User: I have a 66-residue minibinder intended for a PKD domain-containing protein from Geodermatophilaceae.

Target: MFSYFERLPLPQLTTQHQPPGNGLSGLPVIFYTESPTTQTFTVDIRGFSVVIEATAEQFTWHTGDPTGQLVTTDPGLPYPDQTIEHSYRSGTYTAYLTVTWGATFTVDGSAAADVPGTTTTDGPPVTFDVLQARPVLTNSYD

Starting design: GSKIERWELIVDDVKPPEAKLMYKQLKDNGTLEYEPVDNAISSTPIDFKVSKDGKTLIAHYDVEVD

Folding the sequences together gives this model.
């Protein structure tokens, strides 16, 4: 089953971030993907109708900075319900998302069974700047 | 004792869609990290402004320093 599963056209999920353009040092960048996290395939294998249901089980967010990566089991949510945040120093970064897929299958409408093993897809990279605020002292109080 | 300093934090090169979201997030969080201002004990937001061209965010904070 795994060899059929790993050859399926599993989607390459996009990295979405907020703010959607540049970030700001001191304000976490929010990561999420709105791409579907399940997908069903029907294939004929040696005359049997096999239904494979692929599910995104793990999201690896490559941050493009010294942290390297964040690993989550959820696809994230945009502001104000965000679940995945990362703080950058000022600079320019390229991020991308690796999704780890597991699957179940049925044969001619059988009870679902697990496909042994997982496969991965890499999404397209996104590049953004993280800006830095300039502090200017305007007054002091005792 | 400690003292209170009033700071302007100025962010240039913001794009208009980003500025609106940054403004909302700053209002909710109430704090910017102050690179390179490392001696802050606490900060209190006063107000947040976006320039007319949408390219500059200005935040005013009172900062307690040691």

How does the binder sit on the target?

Advisor: The prediction cannot place it reliably, so its contacts are unknown. Every structure and outcome here is computed, and none comes from a binding measurement.

User: What do R6->A, in the binder's first strand, and D13->E, in a loop, do together to affinity?

Advisor: They reduce predicted affinity, so the starting design stays. One swap removes a positive charge and the other lengthens an acidic side chain, but neither design has a dependable pose to explain the loss.

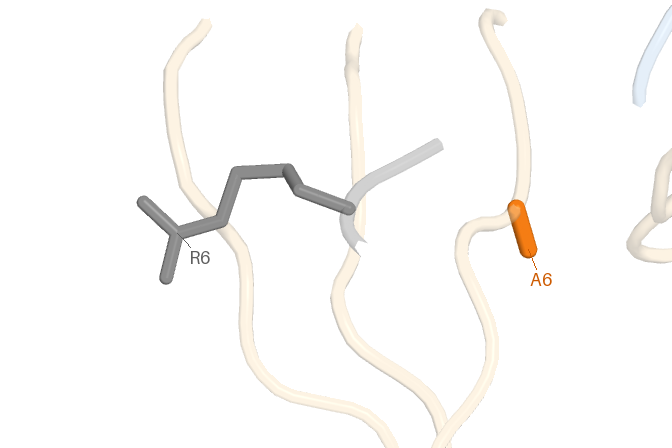
R6->A, with the old side chain gray and the new one orange; target residues, blue in close-ups, are too distant to appear. Only one of the repeated predictions is pictured each time, with dashes for its possible hydrogen bonds; the text goes by what most predictions agree on, which may be fewer bonds.

User: Does E18->Q, in the binder's first helix, weaken binding?

Advisor: Yes, it is predicted to, and the swap is dropped. Glutamine keeps roughly the shape of glutamate without the charge, though what either touches is uncertain.

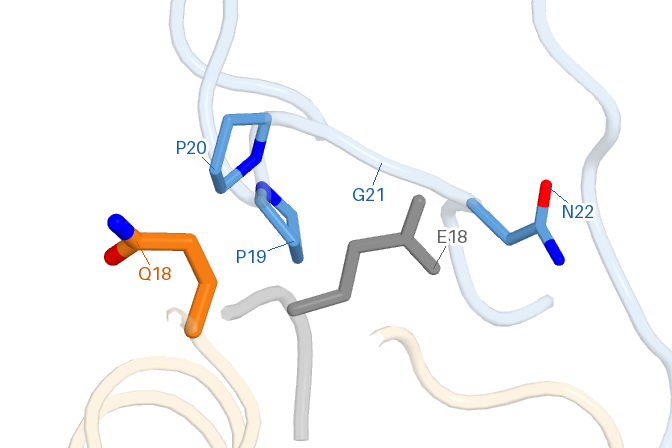
E18->Q, with target P19, P20, G21 and N22.

User: If we swap in E35->T, in a loop, does the binder hold on any differently?

Advisor: Yes, its predicted hold loosens, so E35 stays. Threonine is shorter, branched and neutral, but the placement is too uncertain to say which difference matters.

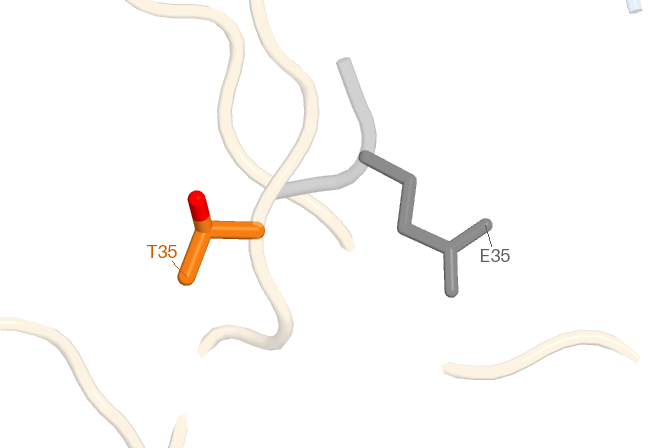
E35->T, with no target residue near enough to draw.

User: Do R6->L and E8->L, both in the first strand, disrupt association with the target?

Advisor: Yes, modelled association suffers, and neither is kept. Two charged side chains become hydrophobic at once, and no trustworthy pose emerges to suggest a cause.

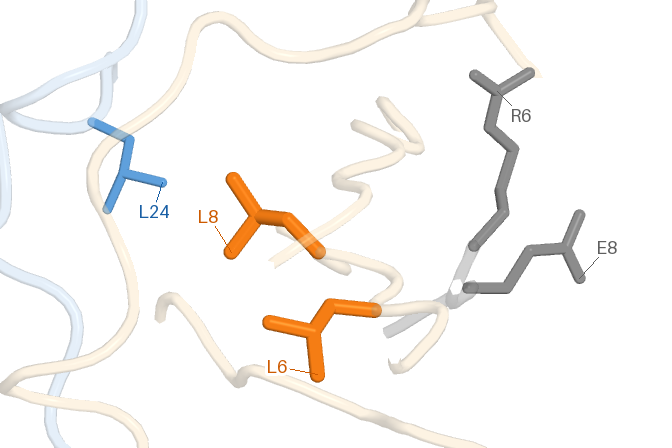
R6->L and E8->L, with target L24.

User: What does reversing a loop charge with E35->K do to affinity?

Advisor: It lowers predicted affinity and is set aside. Both threonine and lysine fare worse here, so the negative charge may be useful, although no partner for it can be identified.

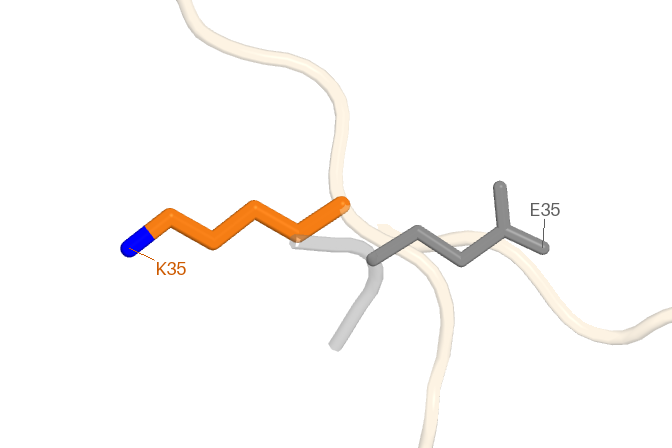
E35->K, with no target residue within drawing range.

User: Does pairing R6->W in the strand with E18->S in the helix weaken binding?

Advisor: Yes, computed binding is weaker than for the starting design. The binder still has no settled position, and the effects of the large ring and the small serine cannot be separated.

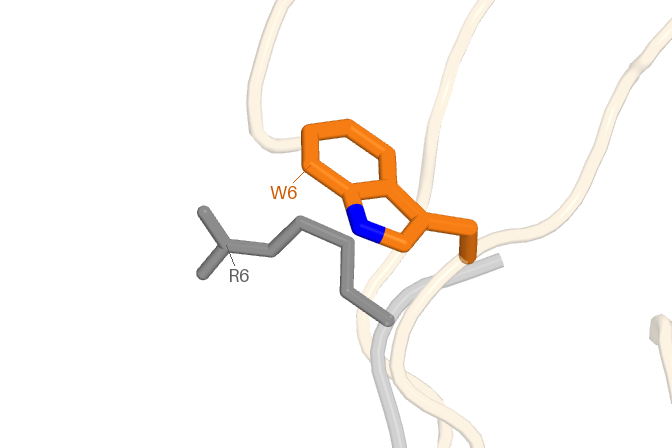
R6->W, with no target residue close enough to show.

User: With Q25->F in the helix, does the binder hold on any differently?

Advisor: Not really; the predicted hold is about the same, so Q25 stays. Trading an amide for an aromatic ring also leaves the pose unresolved.

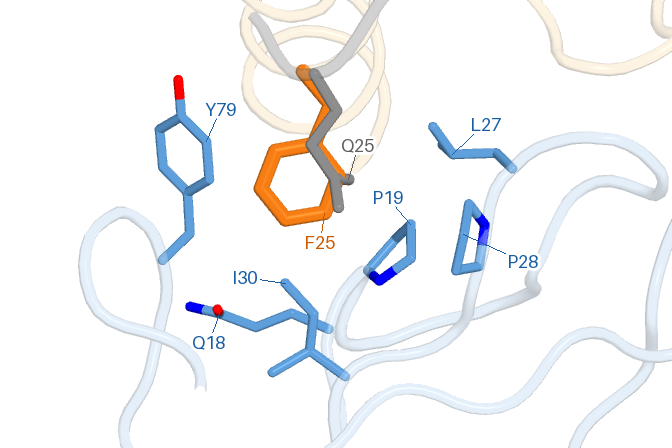
Q25->F, with target Q18, P19, L27, P28, I30 and Y79.

User: Does the strand swap R6->M disrupt association on its own?

Advisor: Yes, predicted association is poorer, again without a reliable pose. Every design replacing R6 has fared worse, and this one isolates the swap, suggesting that arginine's charge or polarity is useful. The starting design remains the best design so far.

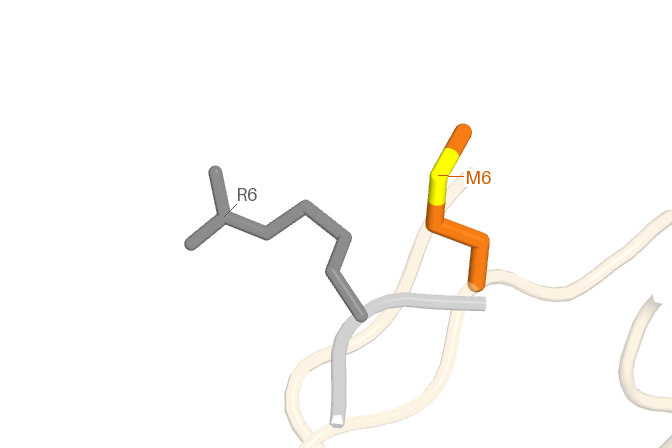
R6->M, with no target residue nearby to draw.

User: Please excuse the basic question, but what does a loop swap as small as E33->D do to affinity?

Advisor: It raises predicted affinity, making this the best design so far. The binder now has a credible pose, in which D33 rests against target S25 and forms two kinds of hydrogen bond with it, one between their backbones and one involving a side chain. Aspartate keeps the charge but is one carbon shorter, which may let the two loops fit closely. E33->D is carried forward.

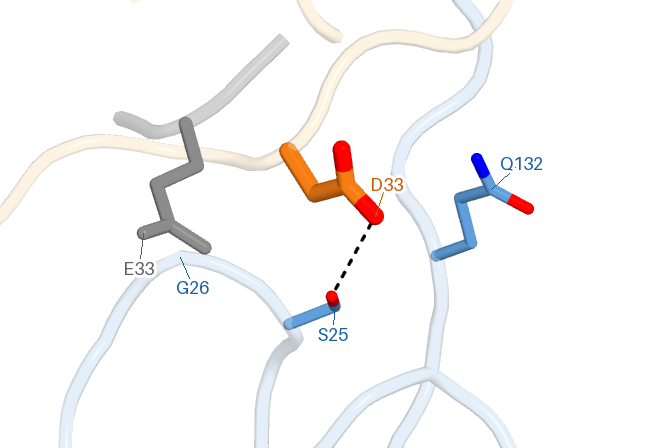
E33->D, with target S25, G26 and Q132.

User: In that design's helix, K24 lies against target Y79, and Q25 against target L27 and Y79. Do K24->L and Q25->R together weaken binding?

Advisor: Yes, predicted binding weakens, and both are discarded. The pose becomes uncertain again. Moving the positive charge along by one residue may spoil the fit around target Y79, but either swap could be responsible.

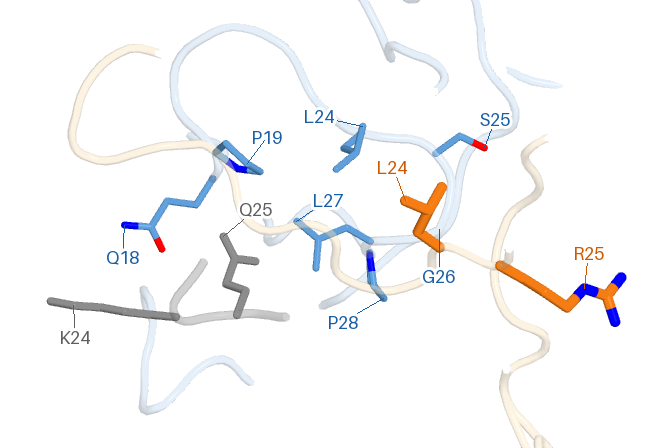
K24->L and Q25->R overlaid on the earlier pose, with target residues including Q18, P19, L27 and P28.

User: The helix residue L26 touches target L27. If we swap in L26->A, is the hold any different?

Advisor: Yes, the binder is predicted to lose some grip, so L26 stays. The variant cannot be placed with confidence. Alanine is probably too short to preserve the hydrophobic contact between the leucines, and it may also support the binder's own fold less well.

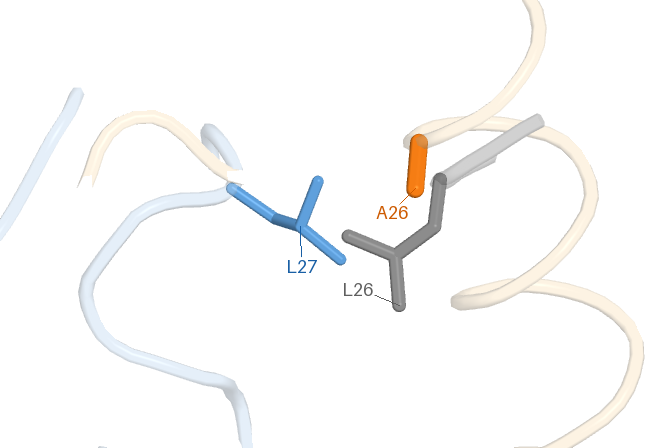
L26->A, with target L27.

User: L21, also in the helix, contacts target Q18 and Y79. Does L21->F disrupt association?

Advisor: No, modelled association is essentially unaffected, and the swap is not adopted. The ring keeps both contacts and reaches target P19 and P20. Meanwhile, binder E18 shifts from target P20 to N22 and loses its hydrogen bond to the backbone of target G21, so gains and losses may cancel.

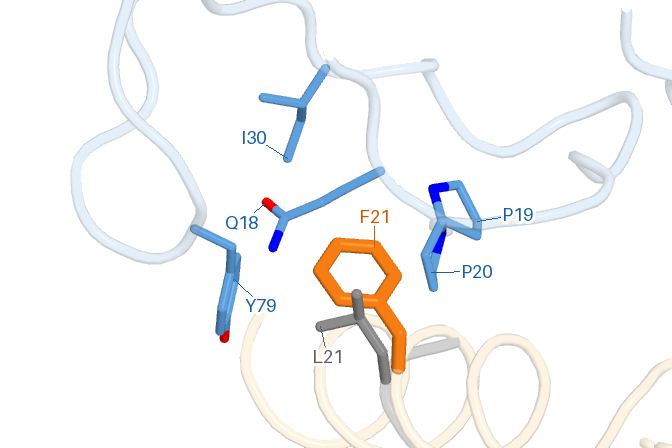
L21->F, with target Q18, P19, P20, I30 and Y79.

User: In the binder's loop, T31 only grazes target G26, and Y34 only grazes target Q132. What do T31->G and Y34->Q do to affinity?

Advisor: Together they raise predicted affinity, and both join E33->D in the best design so far. Their own contacts remain faint, G31 with target G26 and Q34 with target S25, G26 and Q132. Elsewhere, binder D33 now presses against target G26, and binder E5 meets target S140. A more flexible, less bulky loop may settle more easily, though neither swap can take the credit alone.

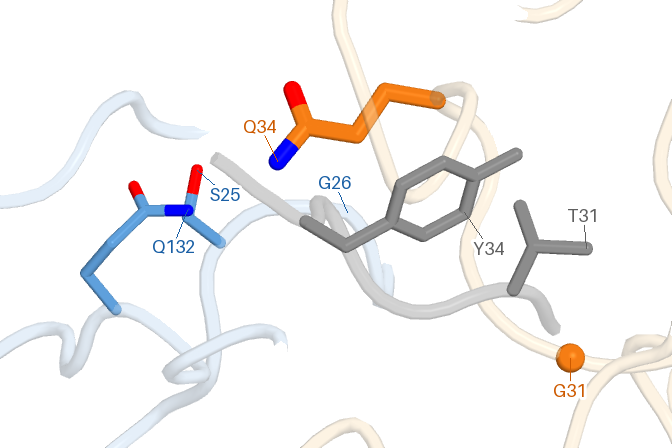
T31->G and Y34->Q, with target S25, G26 and Q132.

User: In this design, L21 still touches target Q18 and Y79. Does L21->F weaken binding here?

Advisor: No, it strengthens predicted binding and becomes part of the best design so far. F21 contacts target Q18, P19, I30 and Y79, and binder L9 gains a contact with target A133, although binder E18 again loses its bond to target G21. The altered loop may let the ring reach the hydrophobic target I30, which it missed before. A swap's value can depend on the rest of the sequence.

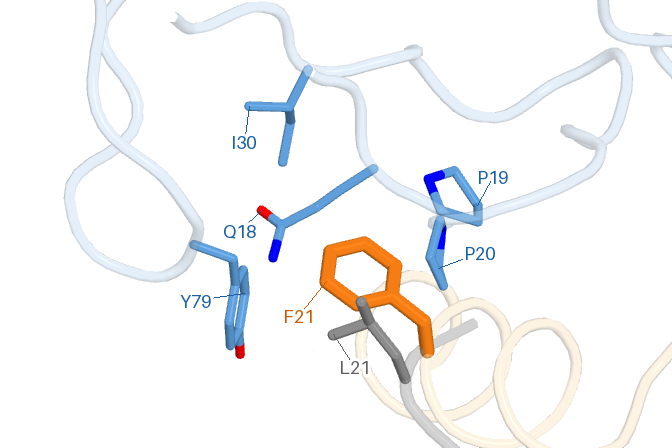
L21->F in the design with the altered loop, with target Q18, P19, P20, I30 and Y79.

User: The loop residue V14 just brushes target L131. With V14->L, does the binder hold on any differently?

Advisor: Not really; the computed hold is much as before, and V14 stays. Leucine also makes only marginal contact with target L131, while binder L9 loses its contact with target A133. The extra carbon seems to find little to grip.

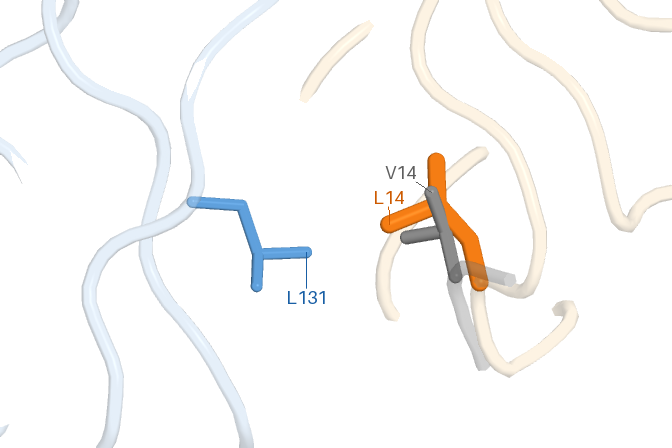
V14->L, with target L131.

User: W7 in the strand lies against target P135, V136 and L137, and M22 in the helix against target P19, G23, L24 and L27. Do W7->A and M22->R disrupt association?

Advisor: Yes, predicted association is severely disrupted, and both are rejected. No dependable pose remains. Alanine removes a broad ring, while arginine brings a charge to a mostly nonpolar patch. Either could be costly, and this design cannot divide the blame.

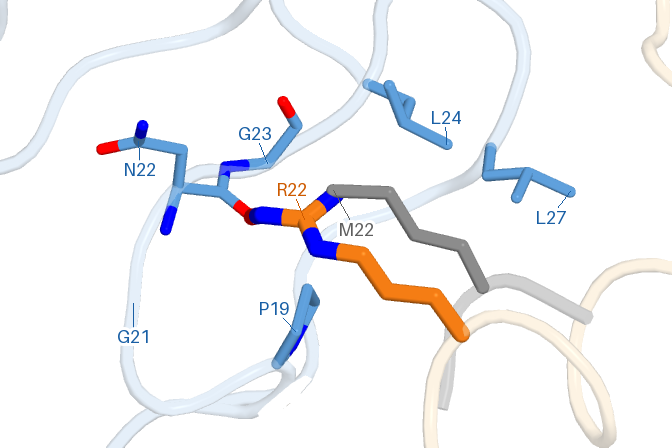
M22->R, with target P19, G21, N22, G23, L24 and L27.

User: The loop residue D33 now sits against target G26, with a hydrogen bond between their backbones. What does D33->S do to affinity?

Advisor: It reduces predicted affinity, so D33 stays. Serine keeps the backbone bond but loses the packing. New contacts from binder I10, N29 and Q34, to target R134, L27 and A133 respectively, do not compensate. Since aspartate has also outperformed glutamate, the position seems to prefer a side chain that is both short and acidic.

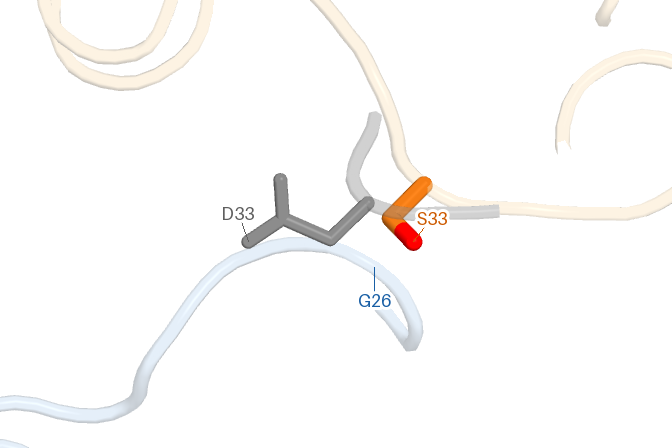
D33->S, with target G26.

User: W7 covers target P135, V136 and L137, while the loop residue L32 contacts target L24, G26 and L27. Do W7->I and L32->E weaken binding?

Advisor: Yes, predicted binding is far weaker, and neither is kept. I7 retains target P135 and L137 but misses V136, and E32 only skims target G26. Binder E8, I10 and D28 also lose packing against target T138, V136 and Y79 respectively, although I10 gains target R134. Reduced hydrophobic coverage at two sites is a plausible cause, with each swap's share unknown.

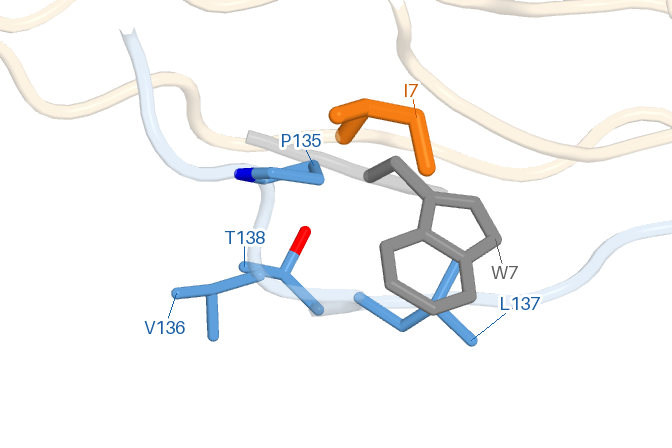
W7->I, with target P135, V136, L137 and T138.

User: D28 in the helix touches target Y79 and hydrogen-bonds to it. If we swap in D28->I, does the hold change?

Advisor: Yes, the modelled hold is much poorer, so D28 stays. Isoleucine still touches target Y79, but its side chain cannot hydrogen-bond, and binder Q25 loses its bond to the backbone of target P28. Binder I10, F21 and Q34 gain contacts with target R134, P20 and A133 respectively, but the lost polar bonds apparently matter more.

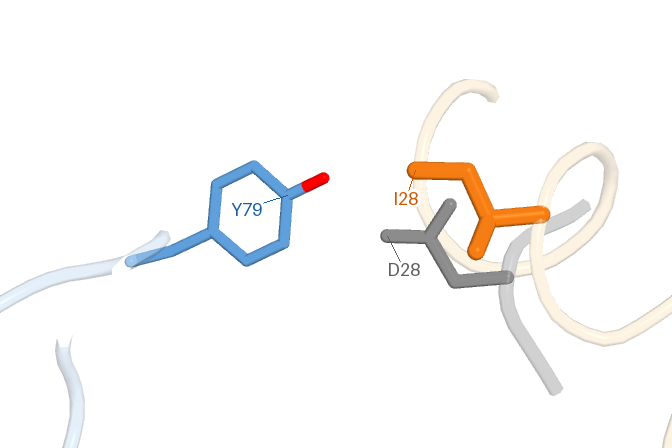
D28->I, with target Y79.

User: Which design is best overall?

Advisor: The one combining L21->F, T31->G, E33->D and Y34->Q. It is predicted to bind far better than the start, and its interface is modelled with confidence.

Final design: GSKIERWELIVDDVKPPEAKFMYKQLKDNGGLDQEPVDNAISSTPIDFKVSKDGKTLIAHYDVEVD

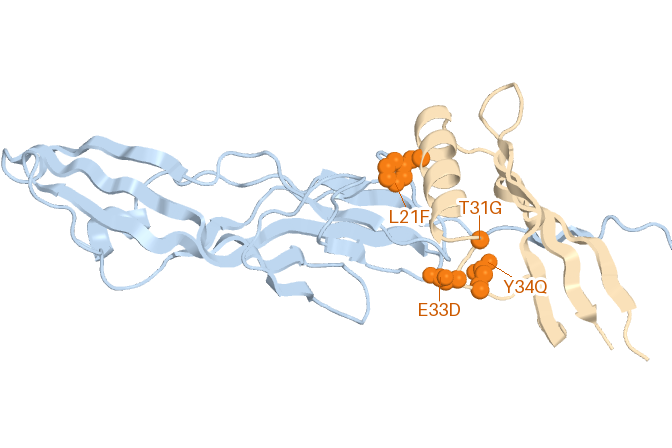
The final complex, with the target pale blue, the binder pale orange and the side chains that differ from the start as orange spheres.

User: What does this target want from a binder?

Advisor: The predictions favor a strand, a helix and a loop working together. The binder's strand pairs with the target backbone through R6, E8 and I10, which bond to target T138, V136 and R134 respectively. Along it, the large aromatic W7 covers target P135 to L137, the hydrophobic L9 and V11 meet target A133, and D12 forms a salt bridge with target R134. Those last three binder positions were never varied.

On the helix, the predictions favor hydrophobic side chains: F21 against target P19, I30 and Y79, and M22 and L26 against target L27. The ring at 21 helps only alongside G31 and Q34. Nearby, they favor hydrogen bonding, from binder D28 to target Y79 and possibly from binder Q25 to the backbone of target P28.

In the loop, they favor the nonpolar L32 against target L24 and L27, and the short, acidic D33 beside target G26.

They argue against shrinking binder L26, making D28 hydrophobic, or putting serine or glutamate at 33. Shrinking W7 and placing a charge at 22 or 32 also look risky, though that evidence comes only from paired swaps.